# Side-chain replacements in a nanobody against antibiotic biosynthesis monooxygenase

The starting design is a 123-residue nanobody whose three binding loops sit against a helical patch and a neighbouring strand of a bacterial antibiotic biosynthesis monooxygenase. All structures and binding effects here are inferred by computation rather than measured.

Target sequence: MISVVATITAREGGLPELLEHINDNLPSVRAEHGCIEYLPMVDAESGMAAQVNDSNVVIMLEKWETMEALHDHAIAPHMLDYREKVKDIVQSVSLKVLEPA

Starting design: EVQLVESGGGLVKPGGSLRLSCAASGFSVSRAAMAWFRQAPGKEREFVSAIITEFFTLYADSVKGRFTISRDNAKNSLYLQMNSLRAEDTAVYYCAASQRGSGFYNPSEIDVWGQGTLVTVSS

Structure prediction before any mutation:
Amino acid sequence: MISVVATITAREGGLPELLEHINDNLPSVRAEHGCIEYLPMVDAESGMAAQVNDSNVVIMLEKWETMEALHDHAIAPHMLDYREKVKDIVQSVSLKVLEPA
Amino acid sequence: EVQLVESGGGLVKPGGSLRLSCAASGFSVSRAAMAWFRQAPGKEREFVSAIITEFFTLYADSVKGRFTISRDNAKNSLYLQMNSLRAEDTAVYYCAASQRGSGFYNPSEIDVWGQGTLVTVSS
């Protein structure tokens, strides 16, 4: 099982539009072979002083059955189309690809 | 017609550098997982490097830190910058493409192979 944390930074003011494209793509991603979880997440209001907040960031929490499934996901046609649609919105992407300790 | 054509091979001294090129036609390199493989005399073809997306590049342990894979979508080309070359890097280098990001795990899932370019590292 492979977990992924993708930190996606949108340009200022771009997060609502980015989320729209992410949400439109969710059914296609969740239908992929080996997709266990694929969750867009934003900052919650926790009241905790230590919380780091960034209103232009969405975190993707993902689980994939195998590394092969993750690699196939990276170039799936709907992912290629999605990346083209968001190329002028997304400022940066940071990936952590993780396995159980 | 789908085709991959390698160039840039040659004779180089140990510690030297070469840059391999692979021109693709009949498909877009941005829509495939692109890879380099190599085959030394008497050995099986082995994985060298892959670029699945701009965010996912992979290297065999034997070449990590010395080789860099890249692609140019406008020129529809794949590259392998090879630095700090060693005698054991002597091989025919093949460009490869797969419609599956996992294609390099199983060479039978490679959709297209190039003809190869010879790299000889020798004094």

Numbering is sequential along each chain and follows no antibody scheme. In the binder's CDR1, R31 rests on target L80. In CDR2, I52, T53 and L58 cover target H71, A74 and I75, while F55 reaches target V93 and L95, and F56 meets target L70, A74 and V97. In CDR3, R100, G101, S102 and Y105 engage target E68, H71 and D72. Every replacement is made in the binder, on the best design so far.

## 1. I52D and F104K

Binder I52 lies against target H71 and I75, and F104 grazes H71. According to the prediction, this candidate binds far worse than the starting design. No reliable pose emerges. Burying a charge against nonpolar I75 is a plausible cost, although the effect of I52D cannot be separated from that of F104K.

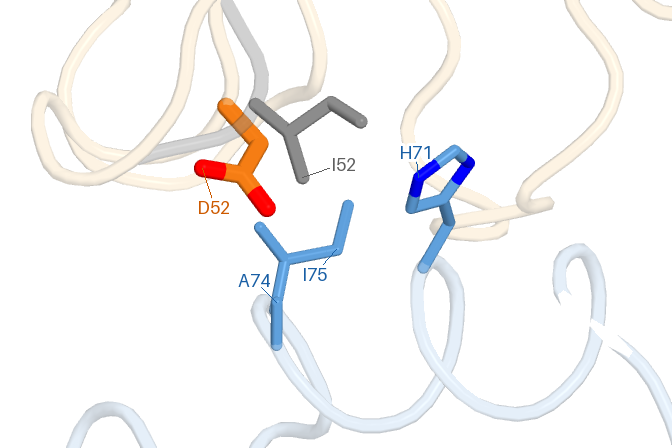
I52D overlaid on the earlier pose, with the old side chain gray, the new one orange, and target H71, A74 and I75 blue. Here and below, any dashes link polar atoms that lie close in one sampled model; the description keeps to bonds found in a majority of the models.

## 2. R31W and Y105R

Binder R31 touches target L80, while Y105 lies against target E68 and H71 and hydrogen-bonds to the latter. If the binder takes both replacements, its complex is expected to form far less readily. The new contacts are uncertain. Arginine may be unable to reproduce the flat packing of the tyrosine ring, and the bulky tryptophan may also contribute.

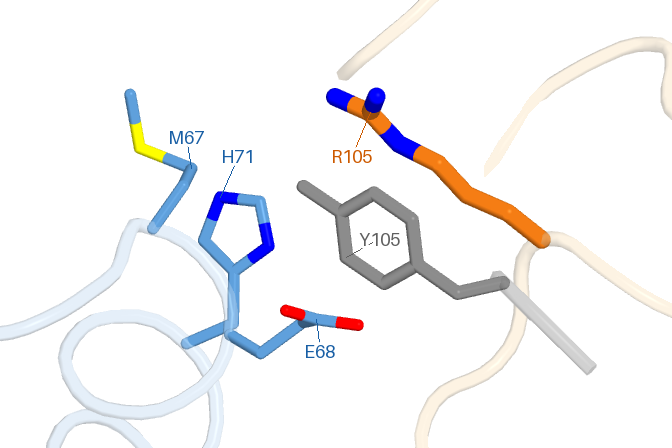
Y105R overlaid on the earlier pose, with target M67, E68 and H71.

## 3. G101A and Y105G

The backbone of binder G101 hydrogen-bonds to target D72, and Y105 spans target E68 and H71. With G101A and Y105G, predicted binding weakens sharply. The binder cannot be placed with confidence. Removing the ring probably leaves a gap, while the added methyl group may crowd the loop near D72.

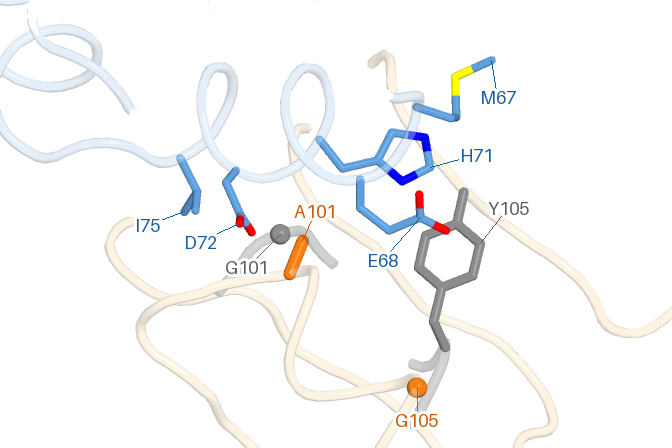
G101A and Y105G beside target M67, E68, H71, D72 and I75.

## 4. A33M

Binder A33 makes only glancing contact with target I75. For the A33M candidate, the computed strength of binding shrinks greatly. There is no dependable pose, but the loss belongs to this replacement alone. Methionine is much longer than alanine and may not fit without displacing neighbouring side chains.

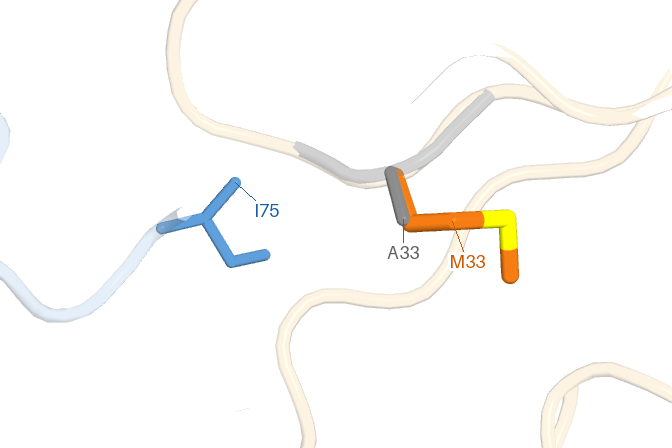
A33M overlaid on the earlier pose, with target I75.

## 5. R100S and S102G

Binder R100 forms a salt bridge with target D72. Binder S102 touches target E68 and hydrogen-bonds to D72 through both backbone and side chain. The candidate's modelled affinity is greatly decreased relative to the best design so far. Its placement is unresolved. Losing a positive charge and the S102 hydroxyl together probably leaves this acidic patch poorly complemented.

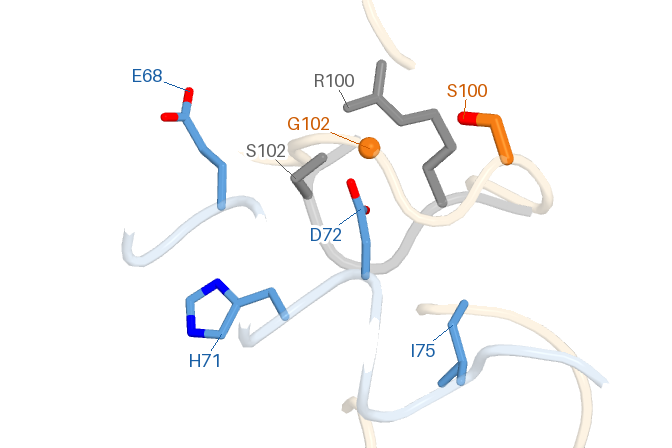
R100S and S102G overlaid on the earlier pose, with target E68, H71, D72 and I75.

## 6. T53V and S102K

Binder T53 sits against target A74, and S102 bonds to target D72 beside E68. The computed call on this pair is far worse binding. No clear pose results. Although lysine has a suitable charge, it is probably too long to stand in for serine's close hydrogen bond; losing the threonine hydroxyl may matter too.

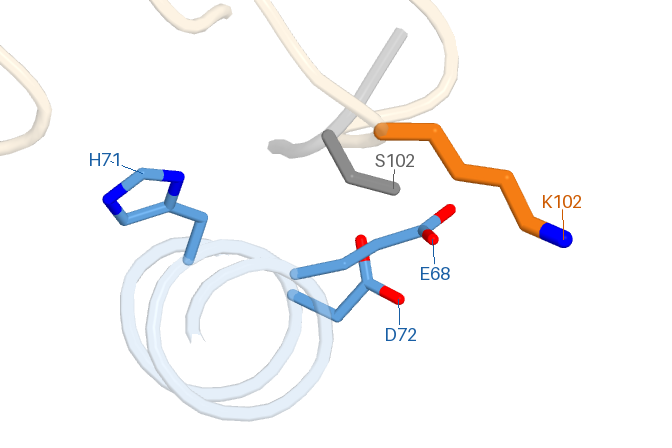
S102K beside target E68, H71 and D72.

## 7. R100S and G101F

Binder R100 and G101 both hold target D72, by a salt bridge and a backbone hydrogen bond respectively. The prediction has this candidate binding far worse than the best design so far. Its contacts cannot be assigned. A phenyl ring may obstruct the close approach that glycine allows, with the lost charge a possible further cost.

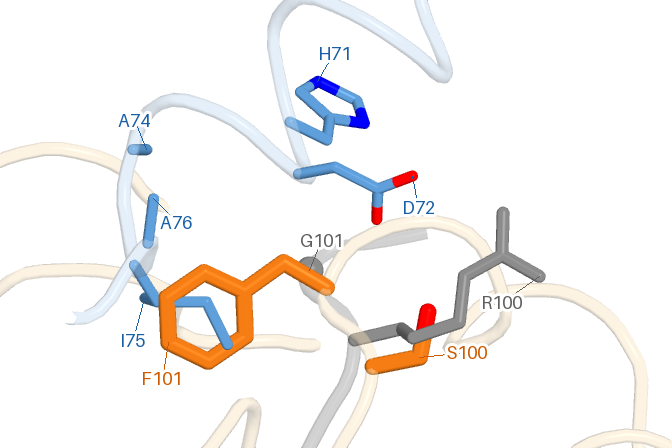
R100S and G101F overlaid on the earlier pose, with target H71, D72, A74, I75 and A76.

## 8. S102Y

Binder S102 offers its hydroxyl to target D72 while resting on target E68. If it becomes tyrosine, the complex is predicted to form far less readily. No trustworthy pose is obtained. Tyrosine also has a hydroxyl, but at the end of a large ring, which suggests that size and reach matter here as well as polarity.

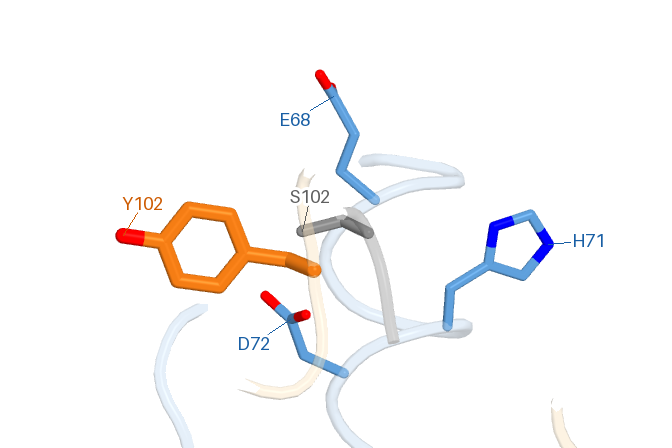
S102Y overlaid on the earlier pose, with target E68, H71 and D72.

## 9. E109R

Binder E109 has no consistent contact with the target. With E109R, predicted binding improves, and the replacement is carried forward. R109 forms a salt bridge with target E68. Binder R100 now also pairs with E68, and Y105 gains a hydrogen bond to its backbone. Reversing the charge probably turns repulsion from the acidic helix into attraction and helps CDR3 settle against it.

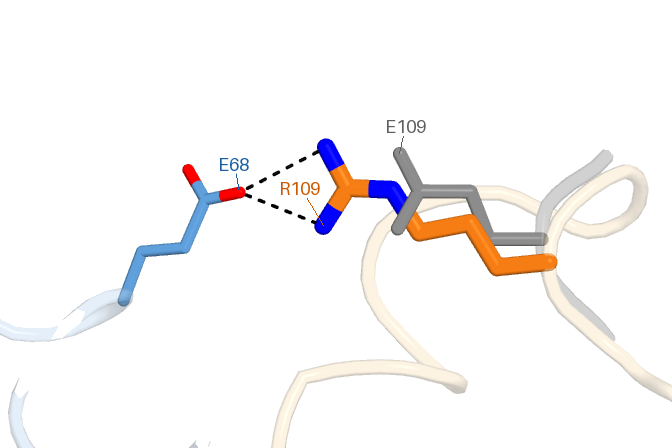
E109R beside target E68.

## 10. I52L and Y105P

Binder I52 covers target H71 and I75, while Y105 lies against target E68 and H71 and hydrogen-bonds to each. For this candidate, modelled binding strength falls far below that of the E109R design. L52 keeps the isoleucine's contacts and adds target A74, but P105 makes no lasting contact, and binder R100 loses its salt bridge to E68. This points to proline as the likelier cause, though neither replacement is tested alone.

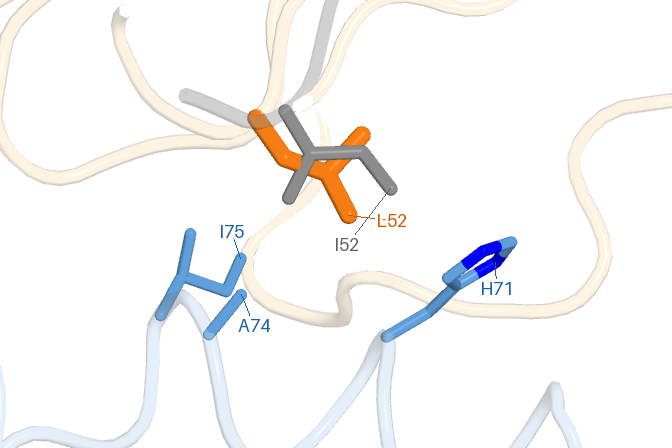
I52L beside target H71, A74 and I75.

## 11. R100E and Y105L

Binder R100 bridges target E68 and D72, and Y105 bonds to target H71 and the E68 backbone. Predicted affinity is greatly decreased relative to the best design so far. The complex has no well-defined pose. Glutamate would be expected to repel the acidic patch, and a leucine side chain cannot supply tyrosine's hydrogen bonds.

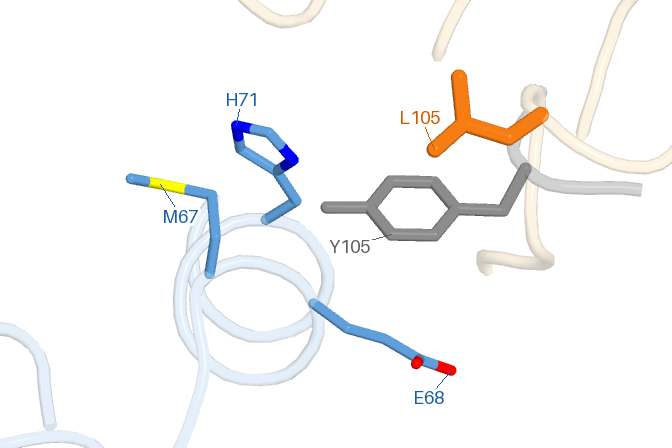
Y105L overlaid on the earlier pose, with target M67, E68 and H71.

## 12. A32Y and T57I

Binder A32 brushes target I75, and T57 has no persistent target contact. The computed call is better binding, so both replacements are carried forward alongside E109R. Y32 still only brushes I75, and I57 gains no regular partner. The contacts do not explain the gain, and neither replacement can be given the credit.

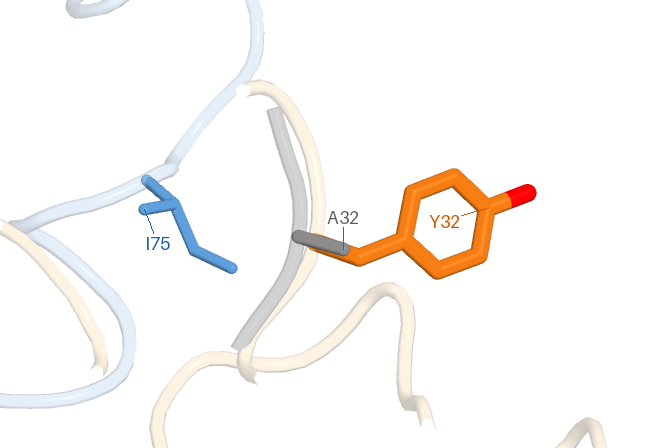
A32Y beside target I75.

## 13. G101T and S102N

Binder G101 and S102 both hydrogen-bond to target D72, and S102 also touches target E68. According to the prediction, the candidate binds far worse than the best design so far. It has no convincing pose. Both new residues are polar but larger than those they replace, consistent with a loop that has little room beside D72.

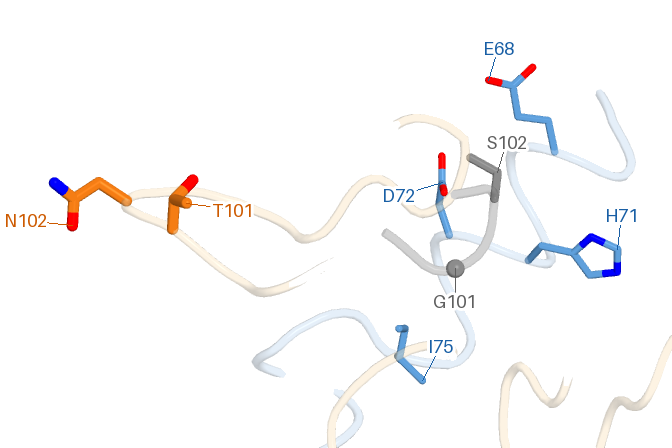
G101T and S102N overlaid on the earlier pose, with target E68, H71, D72 and I75.

## 14. L58Y and N106E

Binder L58 leans on target H71, while N106 has no stable contact with the target. With both replaced, the complex is expected to form more readily, and this candidate becomes the best design so far. Y58 retains the packing against H71 and adds a hydrogen bond to it, whereas E106 finds no steady partner. The new bond is a plausible explanation, but a contribution from N106E cannot be excluded.

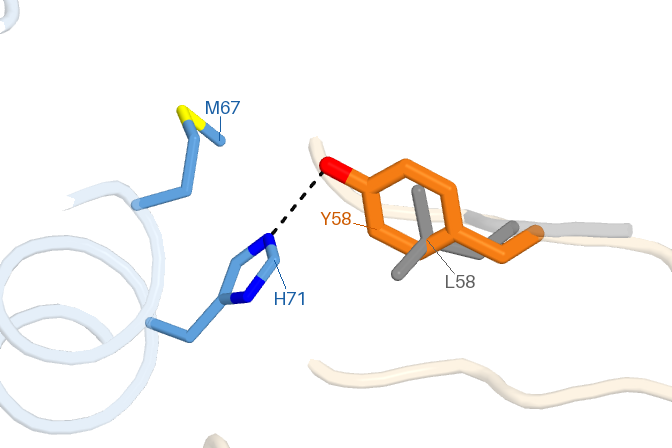
L58Y beside target M67 and H71.

## 15. R31Y and Y58R

In the best design so far, binder R31 rests on target L80 and forms a salt bridge with target D81, while Y58 hydrogen-bonds to target H71. With R31Y and Y58R, modelled binding weakens, and neither is kept. Y31 still touches L80 and R58 still touches H71, but the salt bridge and hydrogen bond are gone. These losses probably outweigh the packing that binder S102 gains against target E68.

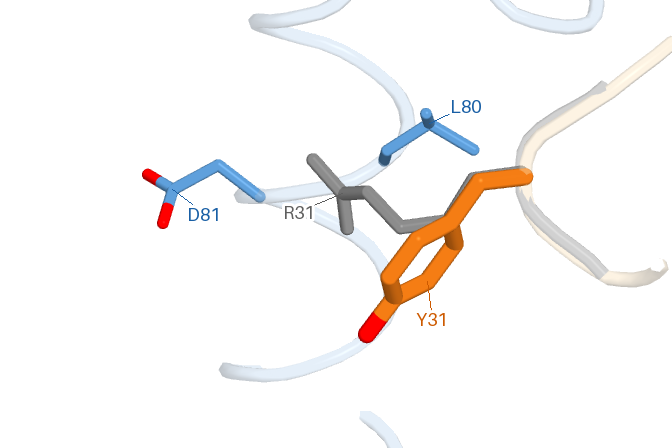
R31Y beside target L80 and D81.

## 16. R100K and F104Y

Binder R100 pairs with target E68 and D72, and F104 now lies against target H71. For this candidate, predicted binding strength stays about the same, and the best design so far is retained. K100 touches D72 without the salt bridges, Y104 only grazes H71, and binder S102 gains contact with E68. A positive charge near the acidic patch may be enough at position 100, although compensation between the changes is also possible.

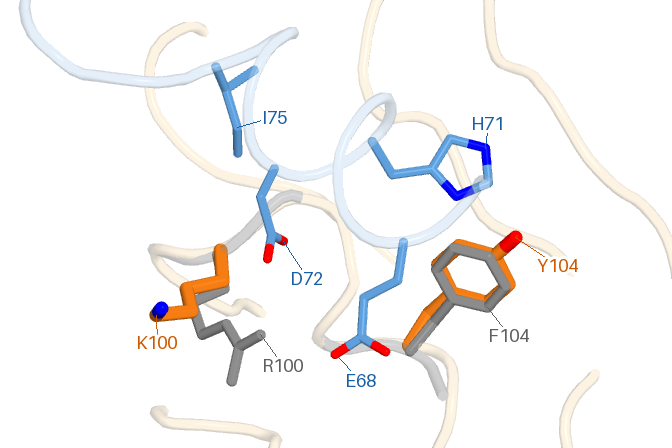
R100K and F104Y beside target E68, H71, D72 and I75.

## The resulting design and what the target wants

The best design overall is candidate 14, which carries A32Y, T57I, L58Y, N106E and E109R. It is predicted to bind far better than the starting design, with a confidently modelled interface.

Final design: EVQLVESGGGLVKPGGSLRLSCAASGFSVSRYAMAWFRQAPGKEREFVSAIITEFFIYYADSVKGRFTISRDNAKNSLYLQMNSLRAEDTAVYYCAASQRGSGFYEPSRIDVWGQGTLVTVSS

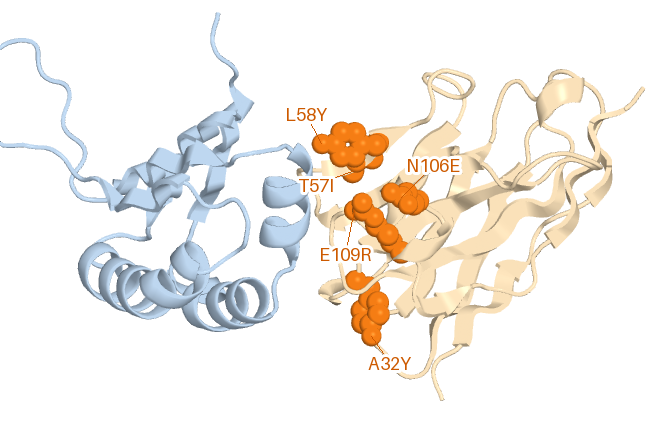
The whole final complex, with the target pale blue, the binder pale orange, and side chains that differ from the start as orange spheres.

The predictions favor a binder that complements target E68, H71 and D72. For the acidic residues, this means positive side chains at binder positions 100 and 109, with glycine at 101 and serine at 102 bringing the loop close to D72. Around H71, they favor tyrosines at binder positions 58 and 105, which combine ring packing with hydrogen bonding. Binder I52, T53, F55 and F56 cover the nonpolar surface of target L70, A74, I75, V93 and L95, although the two phenylalanines are never varied. Binder R31 suits target L80 and D81 by offering both packing and charge.

The clearest things to avoid are bulky replacements at binder positions 33 and 102, where methionine and tyrosine respectively are each enough to cause a large predicted loss. Paired replacements also argue, less directly, against acidic residues at 52 or 100, anything larger than glycine at 101, and giving up the tyrosine at 105.